# Reading substitutions in an antibody against a TfoX domain protein

The target is a TfoX N-terminal domain-containing protein from Hyphomicrobiales, or possibly one domain of it.

Target sequence: MDAEGIRELFADILPVRVRRLFGGLGVYDGEMIFALVFKGDIYLKTSPATLEHFVAAGCRPFTYEARSRERALGYWSLPDAALDDTDTLRIWTNLAREAARQKASRLKPRGSRLRPPLP

The site spans strands, loops and helices, and mixes arginines with aromatic and aliphatic side chains. The binder is an antibody Fv.

Starting sequences: VH: QVQLQQSGPRLVRPSQTLSLTCAISGDSIDSEDRTWSWIRQSPSRGLEWLGRTLAYFSGLNDYAVSVKSRITVNPDTSRNQFTLQLNSVTPEDTALYYCARDANIFGDNMAYAIDYWGQGTLVTVSS VL: QSALTQPASVSGSPGQSITISCTGTSSDFGDDNGVNWYQQHPDKAPKVLLYEVSKRASGVSSRFSGSKSGNTASLTISGLQAEDQADYHCSSETEKEGLVFGGGTKLTVL

This is the structural model for those sequences.
Amino acid sequence: MDAEGIRELFADILPVRVRRLFGGLGVYDGEMIFALVFKGDIYLKTSPATLEHFVAAGCRPFTYEARSRERALGYWSLPDAALDDTDTLRIWTNLAREAARQKASRLKPRGSRLRPPLP
Amino acid sequence: QVQLQQSGPRLVRPSQTLSLTCAISGDSIDSEDRTWSWIRQSPSRGLEWLGRTLAYFSGLNDYAVSVKSRITVNPDTSRNQFTLQLNSVTPEDTALYYCARDANIFGDNMAYAIDYWGQGTLVTVSS
Amino acid sequence: QSALTQPASVSGSPGQSITISCTGTSSDFGDDNGVNWYQQHPDKAPKVLLYEVSKRASGVSSRFSGSKSGNTASLTISGLQAEDQADYHCSSETEKEGLVFGGGTKLTVL
């Protein structure tokens, strides 16, 4: 699914912004990423508070193999049912947006990034 | 404090593989907010991004269409470095090659920029 | 080819302001795309000046400013100084081609 398809999918829920990210697409609520698109599949941001819903629905984590270890990015697949039902998509999208807000609120202020990182 | 130090041969014969290494100090290659790129520069094409790796997820690579069939970018987290391999080179691959860090340096999930570059390696492809 | 188009050269006198344009297509350079600007002195690697259209990188003078309207981004250098003589490159992350640079603009300070 390309960027136009993603904008159309979410159109009845929120006006998303879509940018290339890591060879796929990032999907944003304003400046806050809440989903990834990779090889045509949509993955939603999760948090410890929301993860049980994804597990219970049989969703799969977005993971890589790195030699002998699997690594996770904290994104889990969107249930297929959500692709055909706006009310279902809204529920899952709101879970992802809440996880994204929780992640953003836990980050330290980036004041050191606004100051020169001088030696 | 962050430095990218390049190494590798400066002369490569046509049809062979161009291989370069970028060693990183002052940062960790497997940080989540970074990708690691190879970029080349020539008078005819200017700056040209070739590809990147997200070392945190080895195998999540992103390659420019023009070189996608010939390029591999490999992270090596144990040595804190990454490599470029460009197969089947021709004289058109003659360029100044840079490694680079593309980082989210401003706390904004959308705001990536290349904030550190290696010193550059001029690679000539010639018989 | 979805290259970003920059003028090949611009010139100005010390103390003047100059503007360098960077123009893309609507499919590759729309409202969702950020724009970065890099300065490159001879025999040196590029250095980031601006990111996300108008935000200055750490340590960059406020003489450098950026804007974007439609498919054209602009870098403006006010109070031109001799040390500003360099090459300037715009870049953007595009959906289909990834990271794309403009052709570069040589700024001469006369």

Binder residues carry H: or L: for the heavy or light chain, and target residues have no prefix. Numbering is sequential along each chain. All structures and binding effects here are computed, with nothing measured. Each design is made from and compared with the reference, the best design so far.

## H:M110P

Problem: H:M110 in CDR-H3 lies against R17, R19, Y28 and E31, and its backbone hydrogen-bonds to R19. What does proline do here?

Solution: It is predicted to be neutral, and the reference stays. Position 110 loses its contacts, but the binder resettles with H:I105 against F22 and H:F106 against L36 and L73, which may compensate.

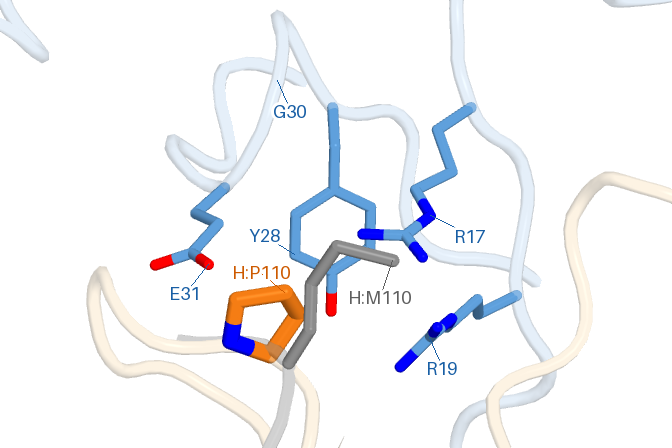
H:M110P near R17, R19, Y28 and E31, with the old side chain gray, the new one orange and target residues blue. Only one of the repeated predictions is pictured each time, with dashes for its possible hydrogen bonds; only those that persist from model to model count as bonds in the text.

## H:I105P

Problem: H:I105, also in CDR-H3, has no lasting target contact. How does proline fare?

Solution: This design is predicted to bind more tightly and becomes the reference. H:P105 meets L21, and the binder moves so that H:D30 and H:Y56 engage R71. Proline may hold the loop in a suitable shape.

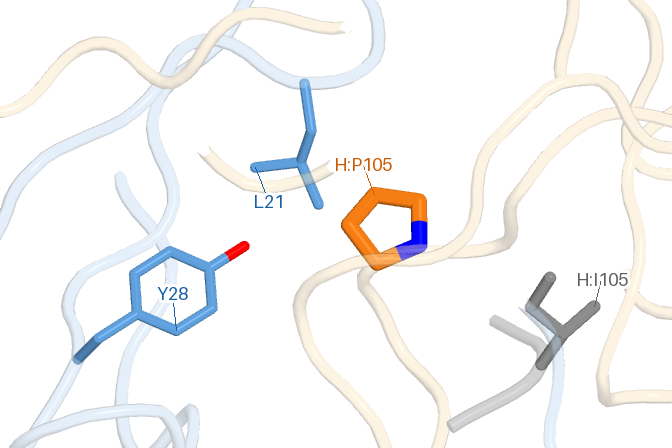
H:I105P near L21 and Y28, with the old binder overlaid on the new pose.

## H:S58D

Problem: H:S58 in CDR-H2 grazes Y64 and R67. Does aspartate make a difference?

Solution: Little change is expected, so serine remains. H:D58 forms a salt bridge with R67, perhaps only repaying the cost of taking both charges out of water.

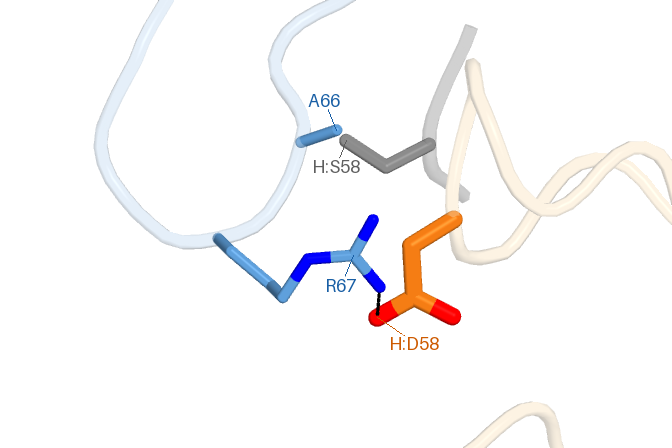
H:S58D beside A66 and R67.

## L:D32I

Problem: L:D32 in CDR-L1 forms a salt bridge with R7, rests against R17 and hydrogen-bonds to the V18 backbone, while its own backbone bonds to R19. What follows from isoleucine?

Solution: The substitution is expected to hurt and is dropped. In an altered pose, L:I32 contacts only R19. A hydrocarbon side chain cannot replace the carboxylate's polar bonds, which likely explains the loss.

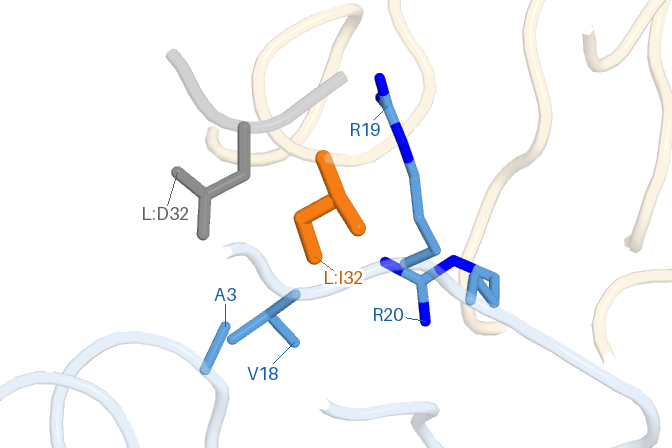
L:D32I near A3, V18, R19 and R20, with the old binder overlaid on the new pose.

## H:T35V

Problem: H:T35 in CDR-H1 sits against F22. What if valine swaps its hydroxyl for a methyl?

Solution: Predicted binding is about the same, and threonine stays. Valine, similar in shape, also meets F22, suggesting that the hydroxyl matters little.

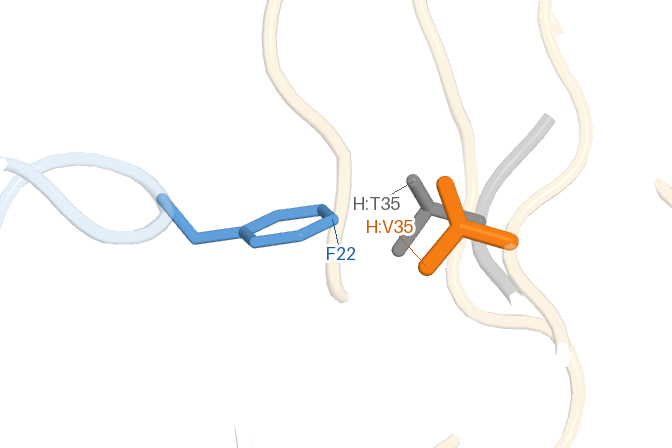
H:T35V beside F22.

## L:E95V

Problem: L:E95 in CDR-L3 only brushes A3, R20 and L25. How does valine compare?

Solution: It is computed to be neutral and is not kept. L:V95 just reaches R20, while H:D108 meets A104 as the binder adjusts. Removing the charge seems to achieve little by itself.

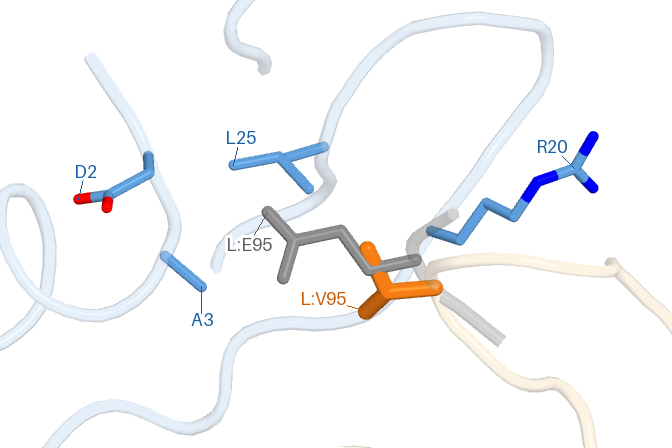
L:E95V near D2, A3, R20 and L25.

## H:D33Y + H:S58Q

Problem: In the reference, H:D33 in CDR-H1 has no stable partner, and H:S58 skims Y64 and R67. What do tyrosine and glutamine do together?

Solution: The pair is predicted to be neutral, leaving the reference unchanged. H:Y33 meets L107, H:Q58 grazes Y64 and S68, and other heavy-chain residues reach G111, R113 and L114. The added contacts do not explain the flat outcome.

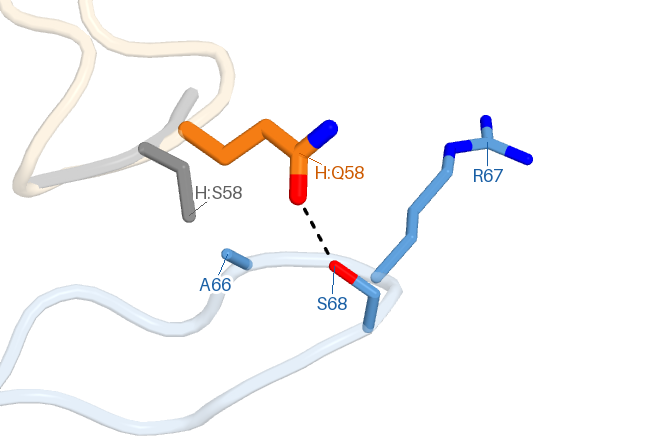
H:S58Q near A66, R67 and S68.

## L:E95M

Problem: L:E95 still sits loosely by A3, R20 and L25. What about methionine?

Solution: Methionine is expected to help, and this design becomes the reference. L:M95 settles against R19, R20 and L25. Its long, flexible, nonpolar chain probably reaches the leucine and the arginines' aliphatic stems better than valine can.

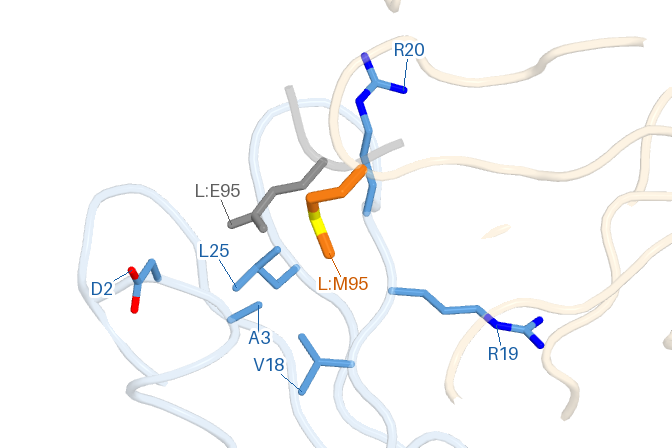
L:E95M near A3, R19, R20 and L25.

## L:D31E

Problem: L:D31 in CDR-L1 makes glancing contact with R17. Does a longer acid matter?

Solution: No real change is computed, and aspartate is retained. L:E31 finds no lasting partner, consistent with a peripheral position.

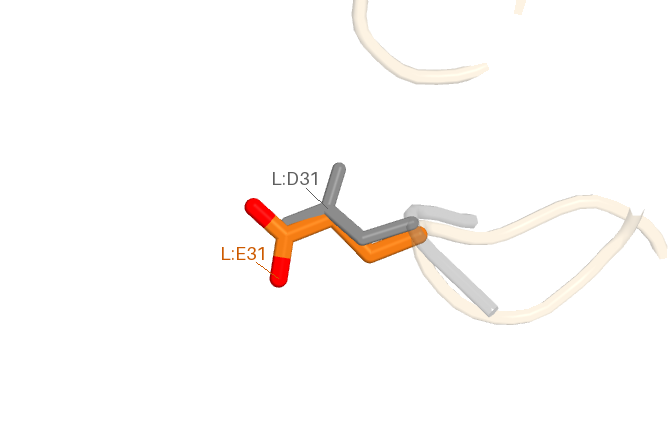
L:D31E, with no target residue close enough to draw.

## H:M110A

Problem: H:M110 contacts R17, R19, Y28 and E31, with a backbone hydrogen bond to R19. What happens on trimming it to alanine?

Solution: The effect is predicted to be neutral, so methionine stays. H:A110 loses those contacts, and L:E52 loses its salt bridge with R17. Together with the proline result, this suggests that methionine contributes less than its contacts imply.

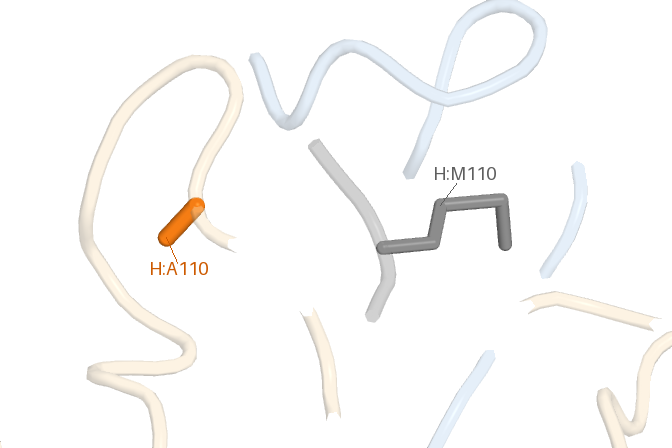
H:M110A, with the old binder overlaid on the new pose and no target residue close enough to draw.

## L:D32F

Problem: L:D32 pairs with R7, touches R17 and hydrogen-bonds with V18 and R19. How does an aromatic ring fare?

Solution: The design is predicted to bind more weakly and is set aside. L:F32 lies against R17, V18, R19 and Y28 without the polar bonds. As the binder moves, L:D31 takes over R7, but L:E52 loses its salt bridges with R17 and R19, as does L:K55 with E31. Broader packing apparently cannot replace this network.

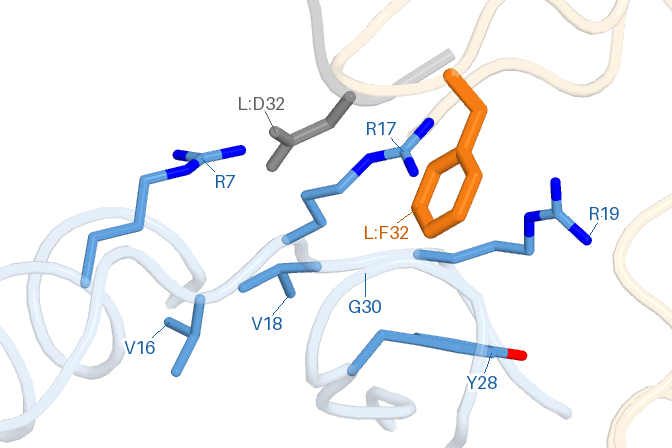
L:D32F near R7, R17, V18, R19 and Y28.

## H:L60D

Problem: H:L60 in CDR-H2 leans on F22. What does aspartate bring?

Solution: It is computed to be unfavorable and is discarded. H:D60 hardly reaches F22, and the repositioned binder loses contacts from H:D30, H:Y56 and H:F57 to R71. A short, charged side chain probably suits this aromatic surface poorly.

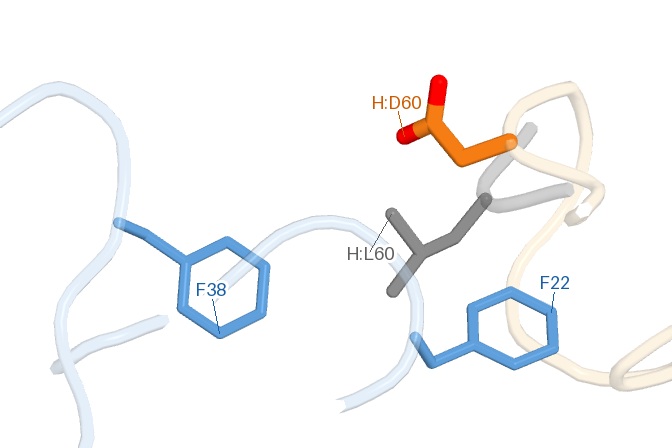
H:L60D near F22 and F38.

## H:L60M + L:N33Q

Problem: H:L60 touches F22, while L:N33 in CDR-L1 brushes R19. What comes of methionine and glutamine?

Solution: Together they are predicted to be beneficial, and both enter the reference. H:M60 spans F22, F38 and Y64, and L:Q33 hydrogen-bonds to the V18 backbone, although H:G59 loses a backbone bond to Y64. Greater reach may help at either position, but neither substitution can be credited alone.

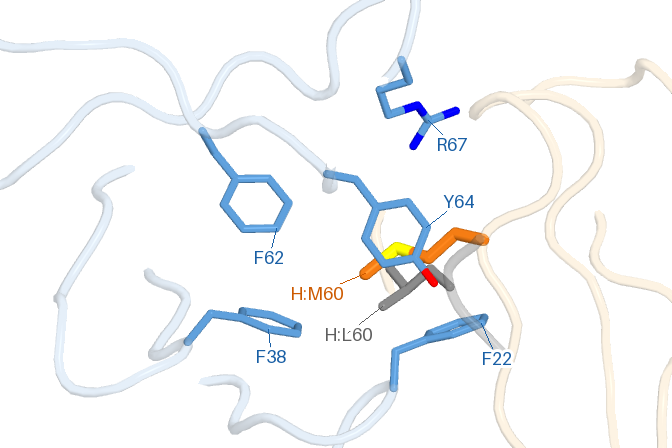
H:L60M near F22, F38, F62 and Y64.

## H:Y116N

Problem: H:Y116 in CDR-H3 makes no persistent target contact. Does asparagine change anything?

Solution: Binding is expected to stay level, and tyrosine remains. Asparagine also finds no partner, so the interface probably depends little on this position.

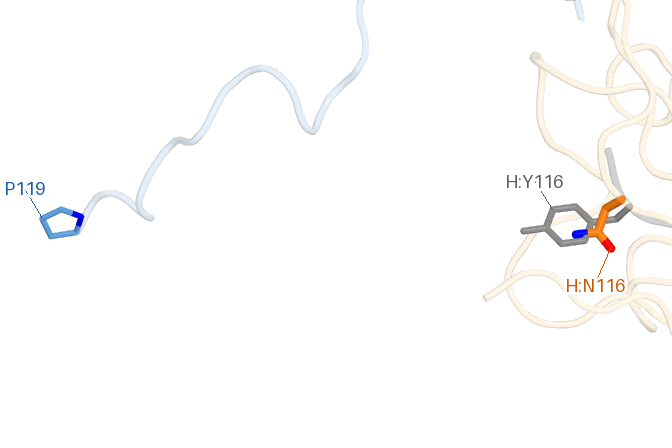
H:Y116N near P119.

## L:D32G + L:R56K

Problem: L:D32 engages R7, R17, V18 and R19, while L:R56 in CDR-L2 grazes P117. How do glycine and lysine compare?

Solution: The pair is predicted to be deleterious and is not adopted. L:G32 keeps only the backbone bond to R19, L:Q33 loses its bond to V18, and L:K56 has no stable contact. The other position 32 designs point to the missing aspartate, though lysine's effect is not isolated.

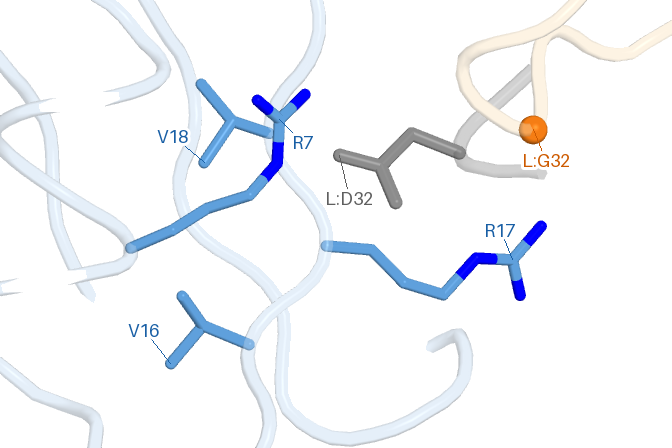
L:D32G near R7, V16, R17 and V18.

## H:P105Y

Problem: H:P105 now rests against L21 and F22. What does tyrosine do in its place?

Solution: Tyrosine is expected to hurt, so proline stays. H:Y105 touches the same residues, but H:F106 loses L36 and L:Q33 loses its bond to V18. Since proline outperforms both isoleucine and tyrosine, loop shape may matter more than bulk.

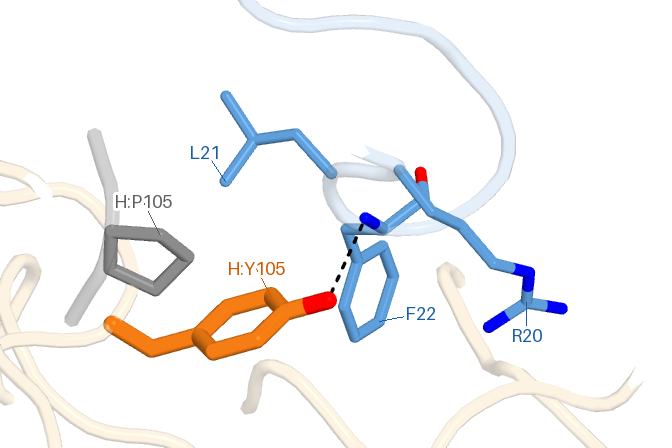
H:P105Y near R20, L21 and F22.

## H:L60M + H:I105P + L:N33Q + L:E95M

The best design carries these substitutions. It is predicted to bind far more tightly than the start, and its interface is modelled with confidence.

Final sequences: VH: QVQLQQSGPRLVRPSQTLSLTCAISGDSIDSEDRTWSWIRQSPSRGLEWLGRTLAYFSGMNDYAVSVKSRITVNPDTSRNQFTLQLNSVTPEDTALYYCARDANPFGDNMAYAIDYWGQGTLVTVSS VL: QSALTQPASVSGSPGQSITISCTGTSSDFGDDQGVNWYQQHPDKAPKVLLYEVSKRASGVSSRFSGSKSGNTASLTISGLQAEDQADYHCSSETMKEGLVFGGGTKLTVL

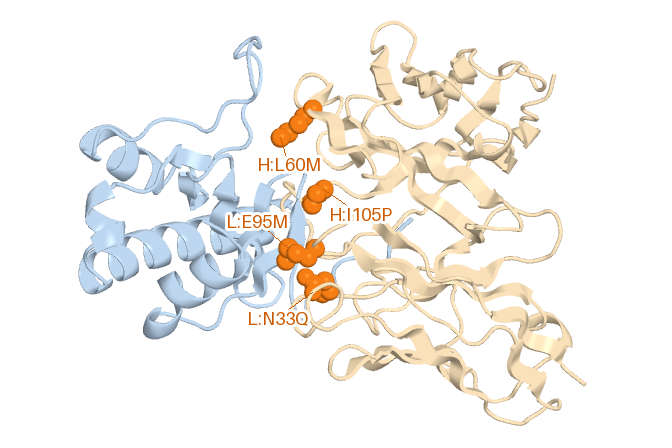
The final complex, with the target pale blue, the binder pale orange and side chains that differ from the start as orange spheres.

Around R7 and the R17 to R19 strand, the predictions favor acids and hydrogen bonding. Aspartate at L:32 has the clearest support, since every design replacing it is predicted to bind more weakly. L:E52 pairs with R17 and R19 in the model, and nearby L:95 favors a long, nonpolar methionine over glutamate or valine.

On the hydrophobic surface around L21, F22, F38 and Y64, the predictions favor proline at H:105 and a nonpolar side chain at H:60, where methionine is supported only together with L:Q33. H:F57 and H:F106 add aromatic packing in the model, though neither is varied.

Substitutions at H:33, H:35, H:58, H:110, H:116 and L:31 bring no predicted gain. The choices to avoid, as computed, are removing the acid at L:32, placing aspartate at H:60, and exchanging the H:105 proline for a bulky side chain.